# A nanobody against a Botrimarina carboxypeptidase regulatory-like domain

The starting design is a nanobody that sets all three CDRs against a mostly loop-built surface of a carboxypeptidase regulatory-like domain-containing protein from Botrimarina. All structures and outcomes here are computed predictions, not measurements.

Target: MLKKVALAAGALLVSVGAGCNQGPFNADVKGTVTLDGKPVPPGVVIFSAAGGGRNSSRGRIESDGKYFLVTRHNRGIDAGDYRVAVQVYEKGDPPGPGERAPANLPPLVPEKYLSVDTSGLEYTVEPGSNTIDIAMTSDGGN

Starting nanobody: QVQLQESGGGLVQPGGSLRLSCAASGTTFDIYLMGWYRQAPGKERELVASIYSSGNANYAESVEGRFTISRDNVKNTLYLQMNSLKPEDTAMYYCRDRASGSWGQGTQVTVSS

Predicted structure:
């Protein structure tokens, strides 16, 4: 359980200076990723802090289009504003004997969504539990 | 998974037209991005046209203005209308579900006098 008093509290901070508390993240994000109203195939969502923070959070998109965010190997994310990218690519043919899998497979979503700088996807994460559904369109617009 | 079956290929004279069809079965309403590809003898398979479930389409430069890709989401069928055919359009034509990577078996198009 996050201790609200530990973050906002002036009450007894035990000994250590700022930053010594290794508490969990203060928010949780889950949701569904769609293109034209349909869940996308497996891939990755990326949340990058809009204010220039150093943290990025990622979520694996499952076969039903659902995801949840992980930061540095732990479920959760800090509350704040984020720019989002969605990276979903074709599944390549299986490699033949002695061959490597192909690289650089074509995307299954419009190219603008592959980068946080071009996607136009922005969301605010509140403290606590968040459901953030990411809806994309193939028409090049919103 | 998705099973794909092409039809509509054949022999046609230069300047002629053909309409290819691709019937999809299996998990058909989960098909997000479909494409037509072609492969001429001794050449690599190339994308000809692709279409999202929304109907938005993209074309290879070599066929733009002559070919039209379309889909019928009720019948789960992908089409390629090919007009003003040229000898260089001669190839085996394949339909593909780009999300699953599934291919059809192909249909031959031959443009010859």
């Amino acid at each position: 359980m996050l201790k609200k008093v530990a973050l906002a509290a002036g009450a007894l901070l035990v000994s250590v200076g700022a930053g010594c508390n290794q508490g969990p993240f203060n928010a949780d994000v889950k949701g569904t990723v769609t293109l034209d109203g349909k869940p996308v195939p497996p891939g990755v969502v990326i949340f990058s802090a809009a204010g220039g923070g150093r943290n990025s959070s990622r979520g694996r998109i499952e076969s039903d289009g659902k995801y949840f965010l992980v930061t540095r190997h732990n479920r959760g994310i800090d509350a704040g504003d984020y720019r989002v990218a969605v990276q979903v690519y074709e599944k390549g043919d299986p490699p033949g004997p002695g061959e490597r899998a192909p690289a650089n497979l074509p995307p299954l979503v419009p190219e603008k969504y592959l980068s946080v700088d071009t996607s136009g996807l922005e969301y605010t994460v509140e403290p606590g539990s968040n459901t953030i559904d990411i809806a994309m369109t193939s028409d090049g617009g919103n | 998974q998705v099973q794909l079956q092409e039809s509509g290929g054949g022999l046609v004279q230069p300047g002629g037209s053909l309409r290819l069809s691709c019937a999809a079965s299996g998990t058909t309403f989960d098909i997000y991005l479909m494409g037509w590809y072609r492969q001429a003898p001794g050449k690599e398979r190339e994308l000809v046209a692709s279409i999202y479930s929304s109907g938005n389409a993209n074309y290879a430069e070599s066929v733009e203005g002559r070919f039209t890709i379309s889909r019928d989401n009720v019948k789960n069928t992908l089409y390629l209308q090919m007009n003003s055919l040229k000898p260089e359009d001669t190839a085996m034509y394949y339909c593909r579900d780009r999300a699953s990577g599934s291919w059809g078996q192909g249909t031959q198009v031959t443009v010859s006098s």

Numbering runs sequentially along each chain, without an antibody scheme. In CDR1, Y32 lies against target K38, P39, V40 and P41 and hydrogen-bonds to the P39 backbone, while L33 touches target L108. In CDR2, Y52 rests on target L35 and S138. Binder S54 and N56 hydrogen-bond to that same serine, and N56 also meets target D139. From CDR3, R96 and R98 form salt bridges with target E90. Each variant is built on the best design so far, called the template, and compared with it.

## 1. F29G

F29G ranks higher than the starting design and becomes the template. Neither phenylalanine nor glycine at this CDR1 position holds a lasting contact with the target. Nearby Y32, however, leaves target P39, gains contact with L35 and L108, and moves its hydrogen bond to the L108 backbone. Glycine may give the loop the freedom to seat that tyrosine better.

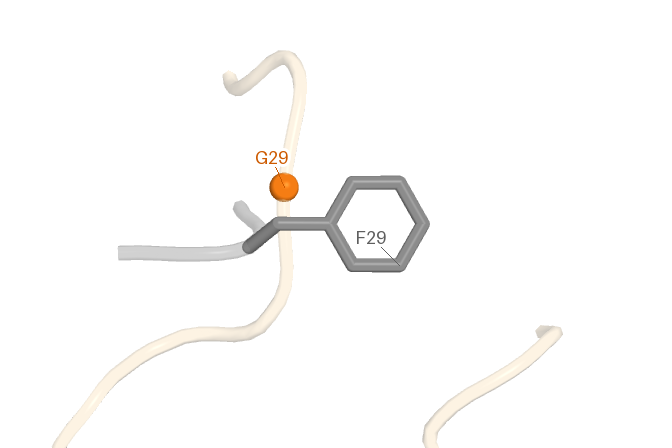
F29G, with the old side chain in gray and the new in orange; target residues, blue in close-ups, are too distant to appear here. Here and below, any dashes link polar atoms that lie close in one sampled model; the text goes by what most predictions agree on, which may be fewer bonds.

## 2. Y32S+R98D

Y32S+R98D comes out far behind in the prediction, with no reliable placement on the target. Serine removes the ring that lies among target L35, V40, P41 and L108, and aspartate puts a negative charge where arginine pairs with target E90. Either could be costly, and this variant cannot separate them.

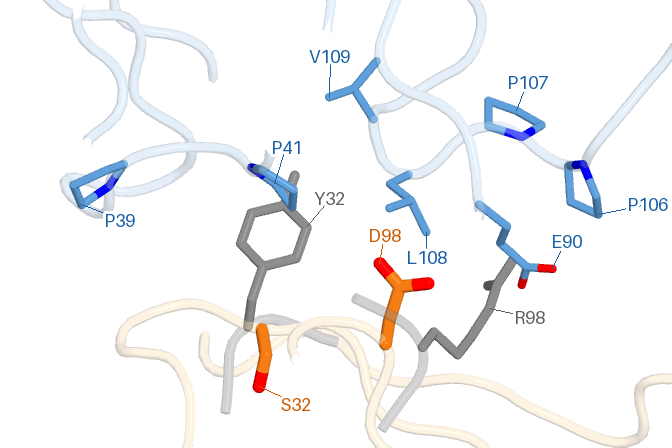
Y32S+R98D laid onto the template's pose, with target P39, P41, E90 and P106 through V109.

## 3. N56T+R96K

N56T+R96K is predicted to be helpful, and both replacements enter the template. In CDR2, N56 by now only rests against target S138, whereas threonine both touches it and hydrogen-bonds to it. In CDR3, lysine preserves the salt bridge to target E90, while binder R98 loses contact with target L108. The added hydrogen bond is a plausible source of the gain, but neither replacement can be credited alone.

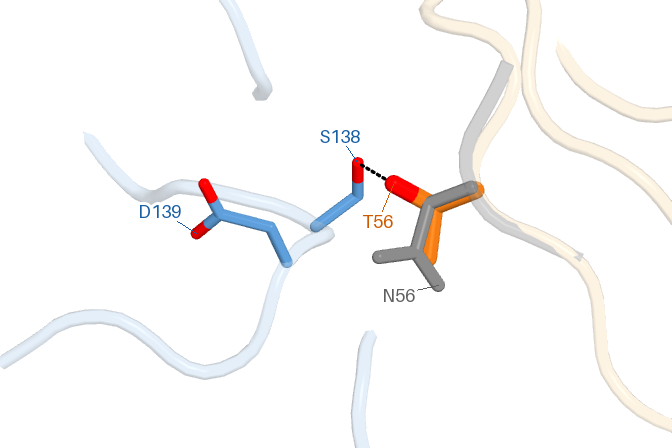
N56T beside target S138 and D139.

## 4. Y32W

With Y32W, the design ranks lower. Tryptophan still reaches target L35, P41 and L108, but trades V40 for K38 and loses the hydrogen bond to the L108 backbone. Binder R98 regains its L108 contact. The larger ring apparently cannot reproduce tyrosine's combination of nonpolar fit and a well-placed hydroxyl.

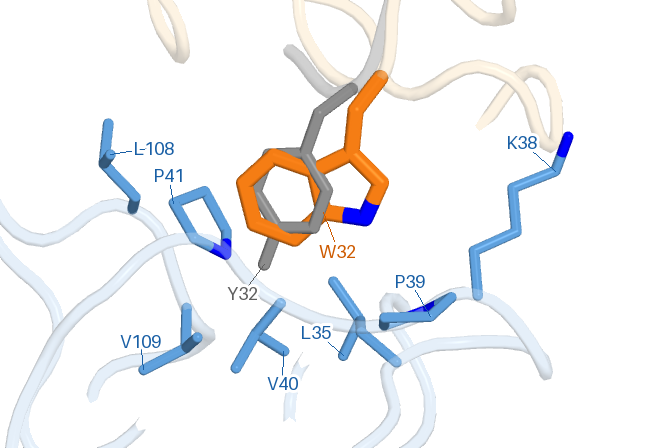
Y32W among target L35, K38 through P41, L108 and V109.

## 5. Y52Q

Y52Q is predicted to be very harmful. The template's CDR2 tyrosine covers target L35, L108 and S138 and hydrogen-bonds to the L108 backbone; with glutamine, the nanobody finds no convincing position. A flexible, polar amide is probably a poor substitute for a broad ring against these leucines.

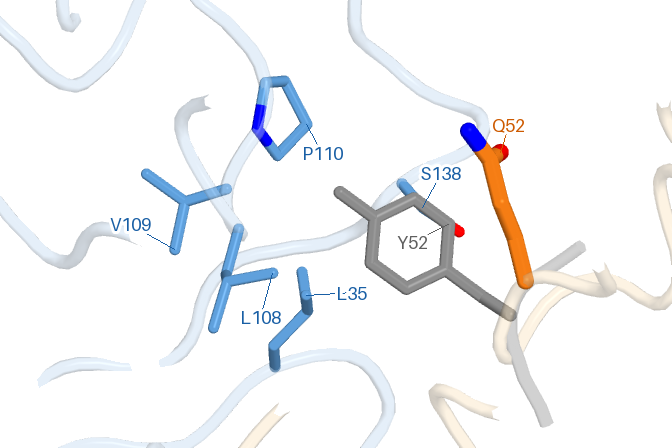
Y52Q with target L35, L108, V109, P110 and S138.

## 6. Y32S

On its own, Y32S ranks far lower than the template. Serine merely grazes target K38, giving up the tyrosine's nonpolar contacts and backbone hydrogen bond. The nanobody shifts: its Y52 meets target P110 but loses its own bond to the L108 backbone, and its R98 touches L108. This suggests that Y32 positions the interface well beyond CDR1.

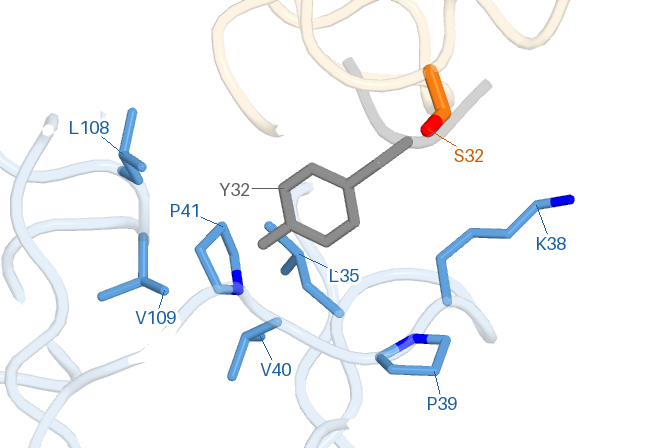
Y32S near target L35, K38 through P41, L108 and V109.

## 7. Y52W

Y52W is predicted to be harmless, ranking about level, so the template keeps tyrosine. Tryptophan retains target L35, L108 and S138 and extends to V109 and P110. In exchange, the hydrogen bond to the L108 backbone disappears, as does binder L33's contact with that leucine. The wider aromatic surface may roughly offset these losses.

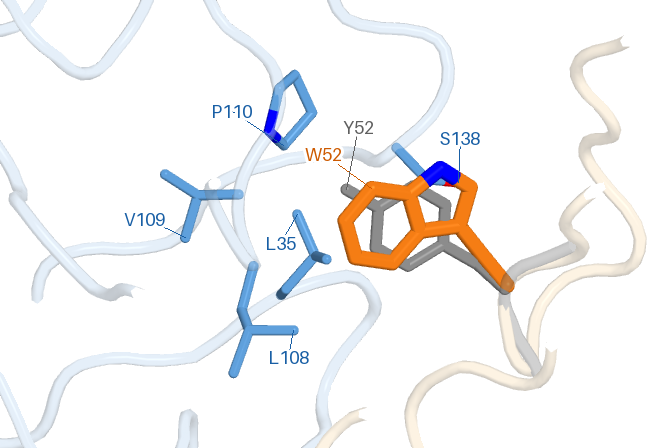
Y52W against target L35, L108, V109, P110 and S138.

## 8. Y32W+S54R

The pair Y32W+S54R falls far behind in the prediction. W32 makes the same contacts as it does alone. In CDR2, arginine forms salt bridges with target D36 and D139 but gives up serine's hydrogen bonds to D36 and S138. The drop exceeds that of Y32W alone, so arginine seems to add a penalty despite its complementary charge, perhaps through its bulk.

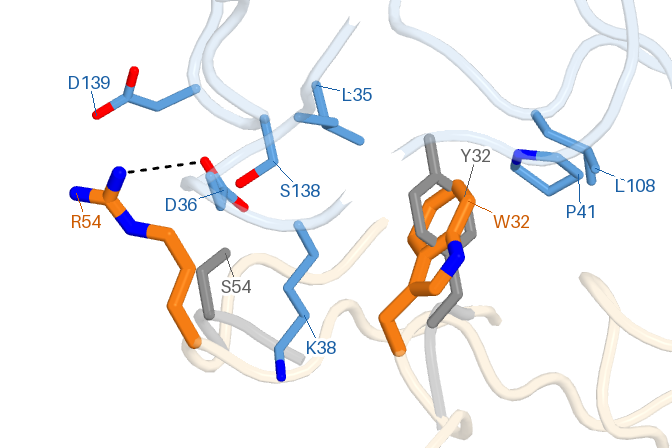
Y32W+S54R with target L35, D36, K38, P41, L108, S138 and D139.

## 9. R98N+A99L

R98N+A99L ranks much lower. In CDR3, asparagine reduces the salt bridge with target E90 to a hydrogen bond, while leucine keeps alanine's contact with target P41 and adds L35. The nanobody moves, and its Y32 loses both target V40 and the bond to the L108 backbone. Lost charge pairing, crowding of Y32 by the leucine, or both could be responsible.

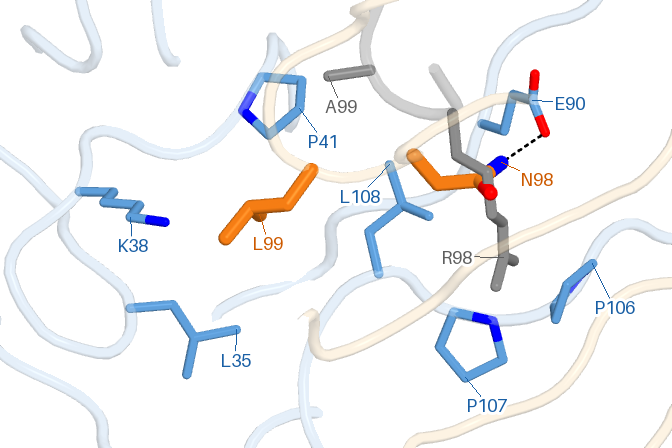
R98N+A99L with target L35, K38, P41, E90 and P106 through L108.

## 10. S54H

S54H is predicted to be strongly harmful and leaves the nanobody's placement uncertain. The template's serine sits against target D36 and hydrogen-bonds to D36 and S138. Histidine can form hydrogen bonds too, but its ring is probably too large to do so here.

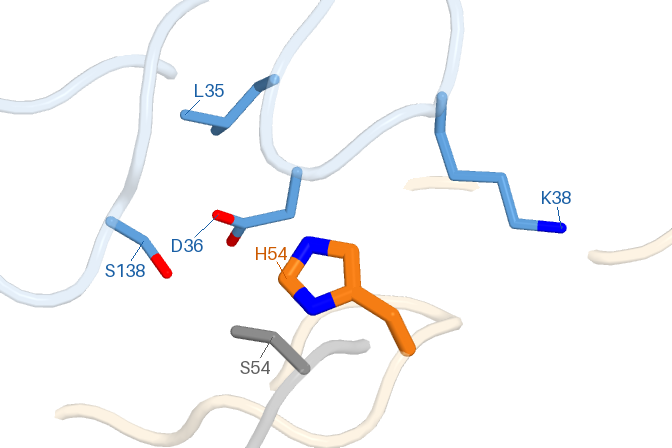
S54H near target L35, D36, K38 and S138.

## 11. S54Q

The S54Q variant comes out far behind in the prediction. Glutamine still touches target D36, but the hydrogen bonds to D36 and S138 are gone, and binder Y32 no longer lies against target L108. Polarity alone seems insufficient: the site appears to need its polar group close to the binder's backbone.

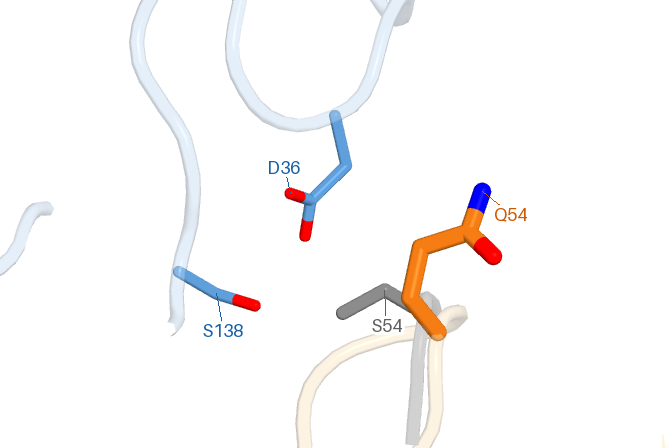
S54Q beside target D36 and S138.

## 12. I31L

I31L comes out ahead in the prediction and is carried into the template. Neither isomer touches the target consistently, so the contacts do not explain the gain. An effect on the shape of CDR1, next to Y32, is one possibility.

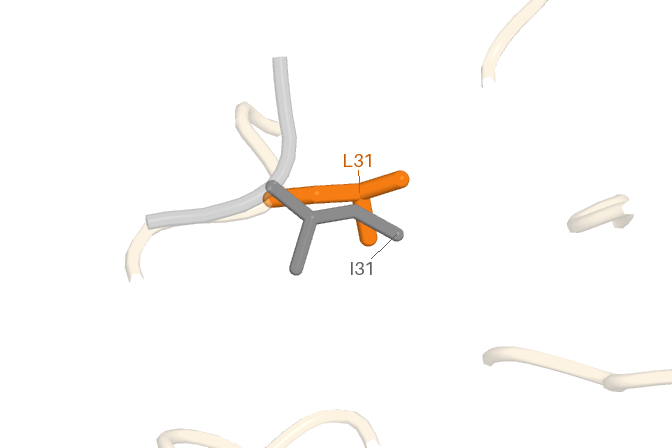
I31L, with no target residue near enough to be drawn.

## 13. T56L

T56L ranks far lower, and no dependable arrangement of the complex emerges. Threonine touches target S138 and hydrogen-bonds to it. Leucine is larger and has no hydroxyl, which probably suits this polar edge of the site poorly.

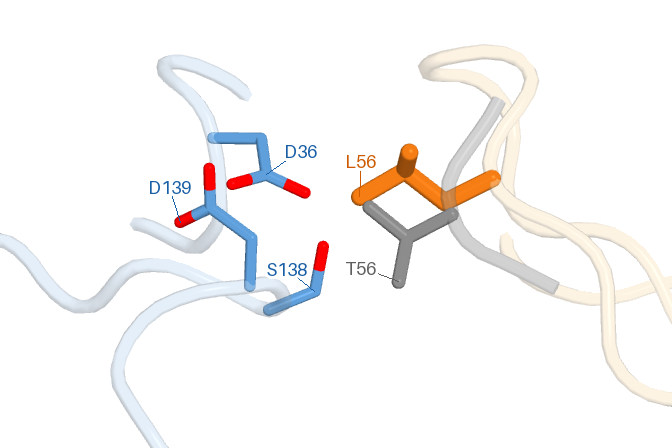
T56L with target D36, S138 and D139.

## 14. D30E

D30E comes out about even in the prediction, and the template stays as it is. Either acid at this CDR1 position forms a salt bridge with target K38. The flexible lysine presumably accommodates the extra methylene.

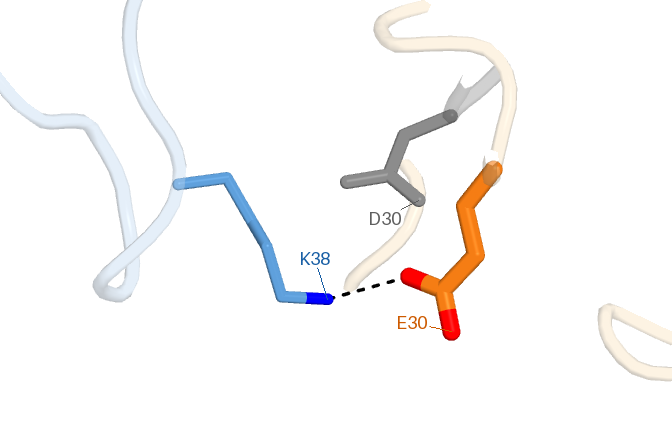
D30E beside target K38.

## 15. S54D

S54D is predicted to be severely harmful. The variant cannot be placed on the target with any certainty. Aspartate would bring a negative charge to where serine hydrogen-bonds with target D36, so repulsion may compound the size problem suggested by the other replacements here.

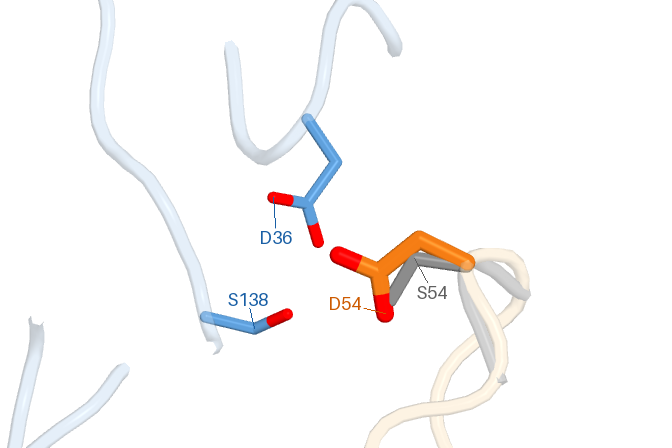
S54D laid onto the template's pose, with target D36 and S138.

## The final design and what the target favors

The best design is variant 12, which carries F29G+I31L+N56T+R96K. It ranks far higher than the start, and its interface is predicted with confidence.

Final nanobody: QVQLQESGGGLVQPGGSLRLSCAASGTTGDLYLMGWYRQAPGKERELVASIYSSGTANYAESVEGRFTISRDNVKNTLYLQMNSLKPEDTAMYYCKDRASGSWGQGTQVTVSS

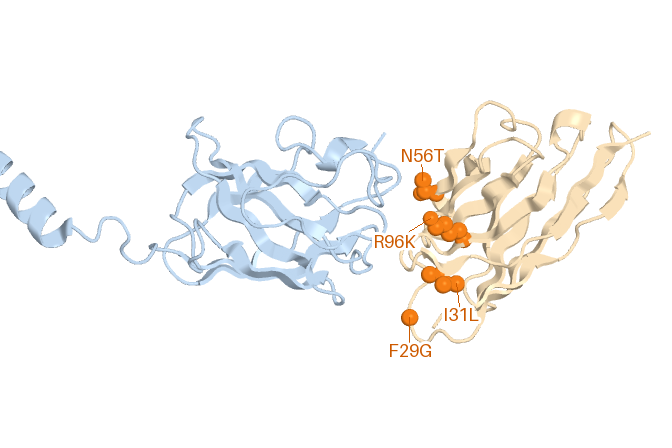
The whole final complex, with the target in pale blue, the nanobody in pale orange and the side chains that differ from the start as orange spheres.

The predictions favor aromatic rings at binder positions 32 and 52, set against the nonpolar patch around target L35 and L108. As tyrosines, both hydrogen-bond to the L108 backbone. Position 32 prefers tyrosine to tryptophan, while position 52 accepts either. Exchanging the ring for serine at 32 or glutamine at 52 is heavily penalized.

Beside this patch, target D36 and S138 favor small hydroxyl-bearing partners: serine at binder position 54 and threonine at 56. Every larger residue tried at 54 ranks far lower, whatever its charge, as does leucine at 56.

Complementary charges complete the modelled interface, with either acid at binder position 30 for target K38, and basic residues at 96 and 98 for target E90. Keeping R98 looks prudent, although it is only ever replaced alongside another residue. The predictions also favor glycine at 29 and leucine at 31, CDR1 positions without lasting target contact. They argue against accepting a new salt bridge or nonpolar contact at the price of the hydrogen bonds made by binder Y32 and S54.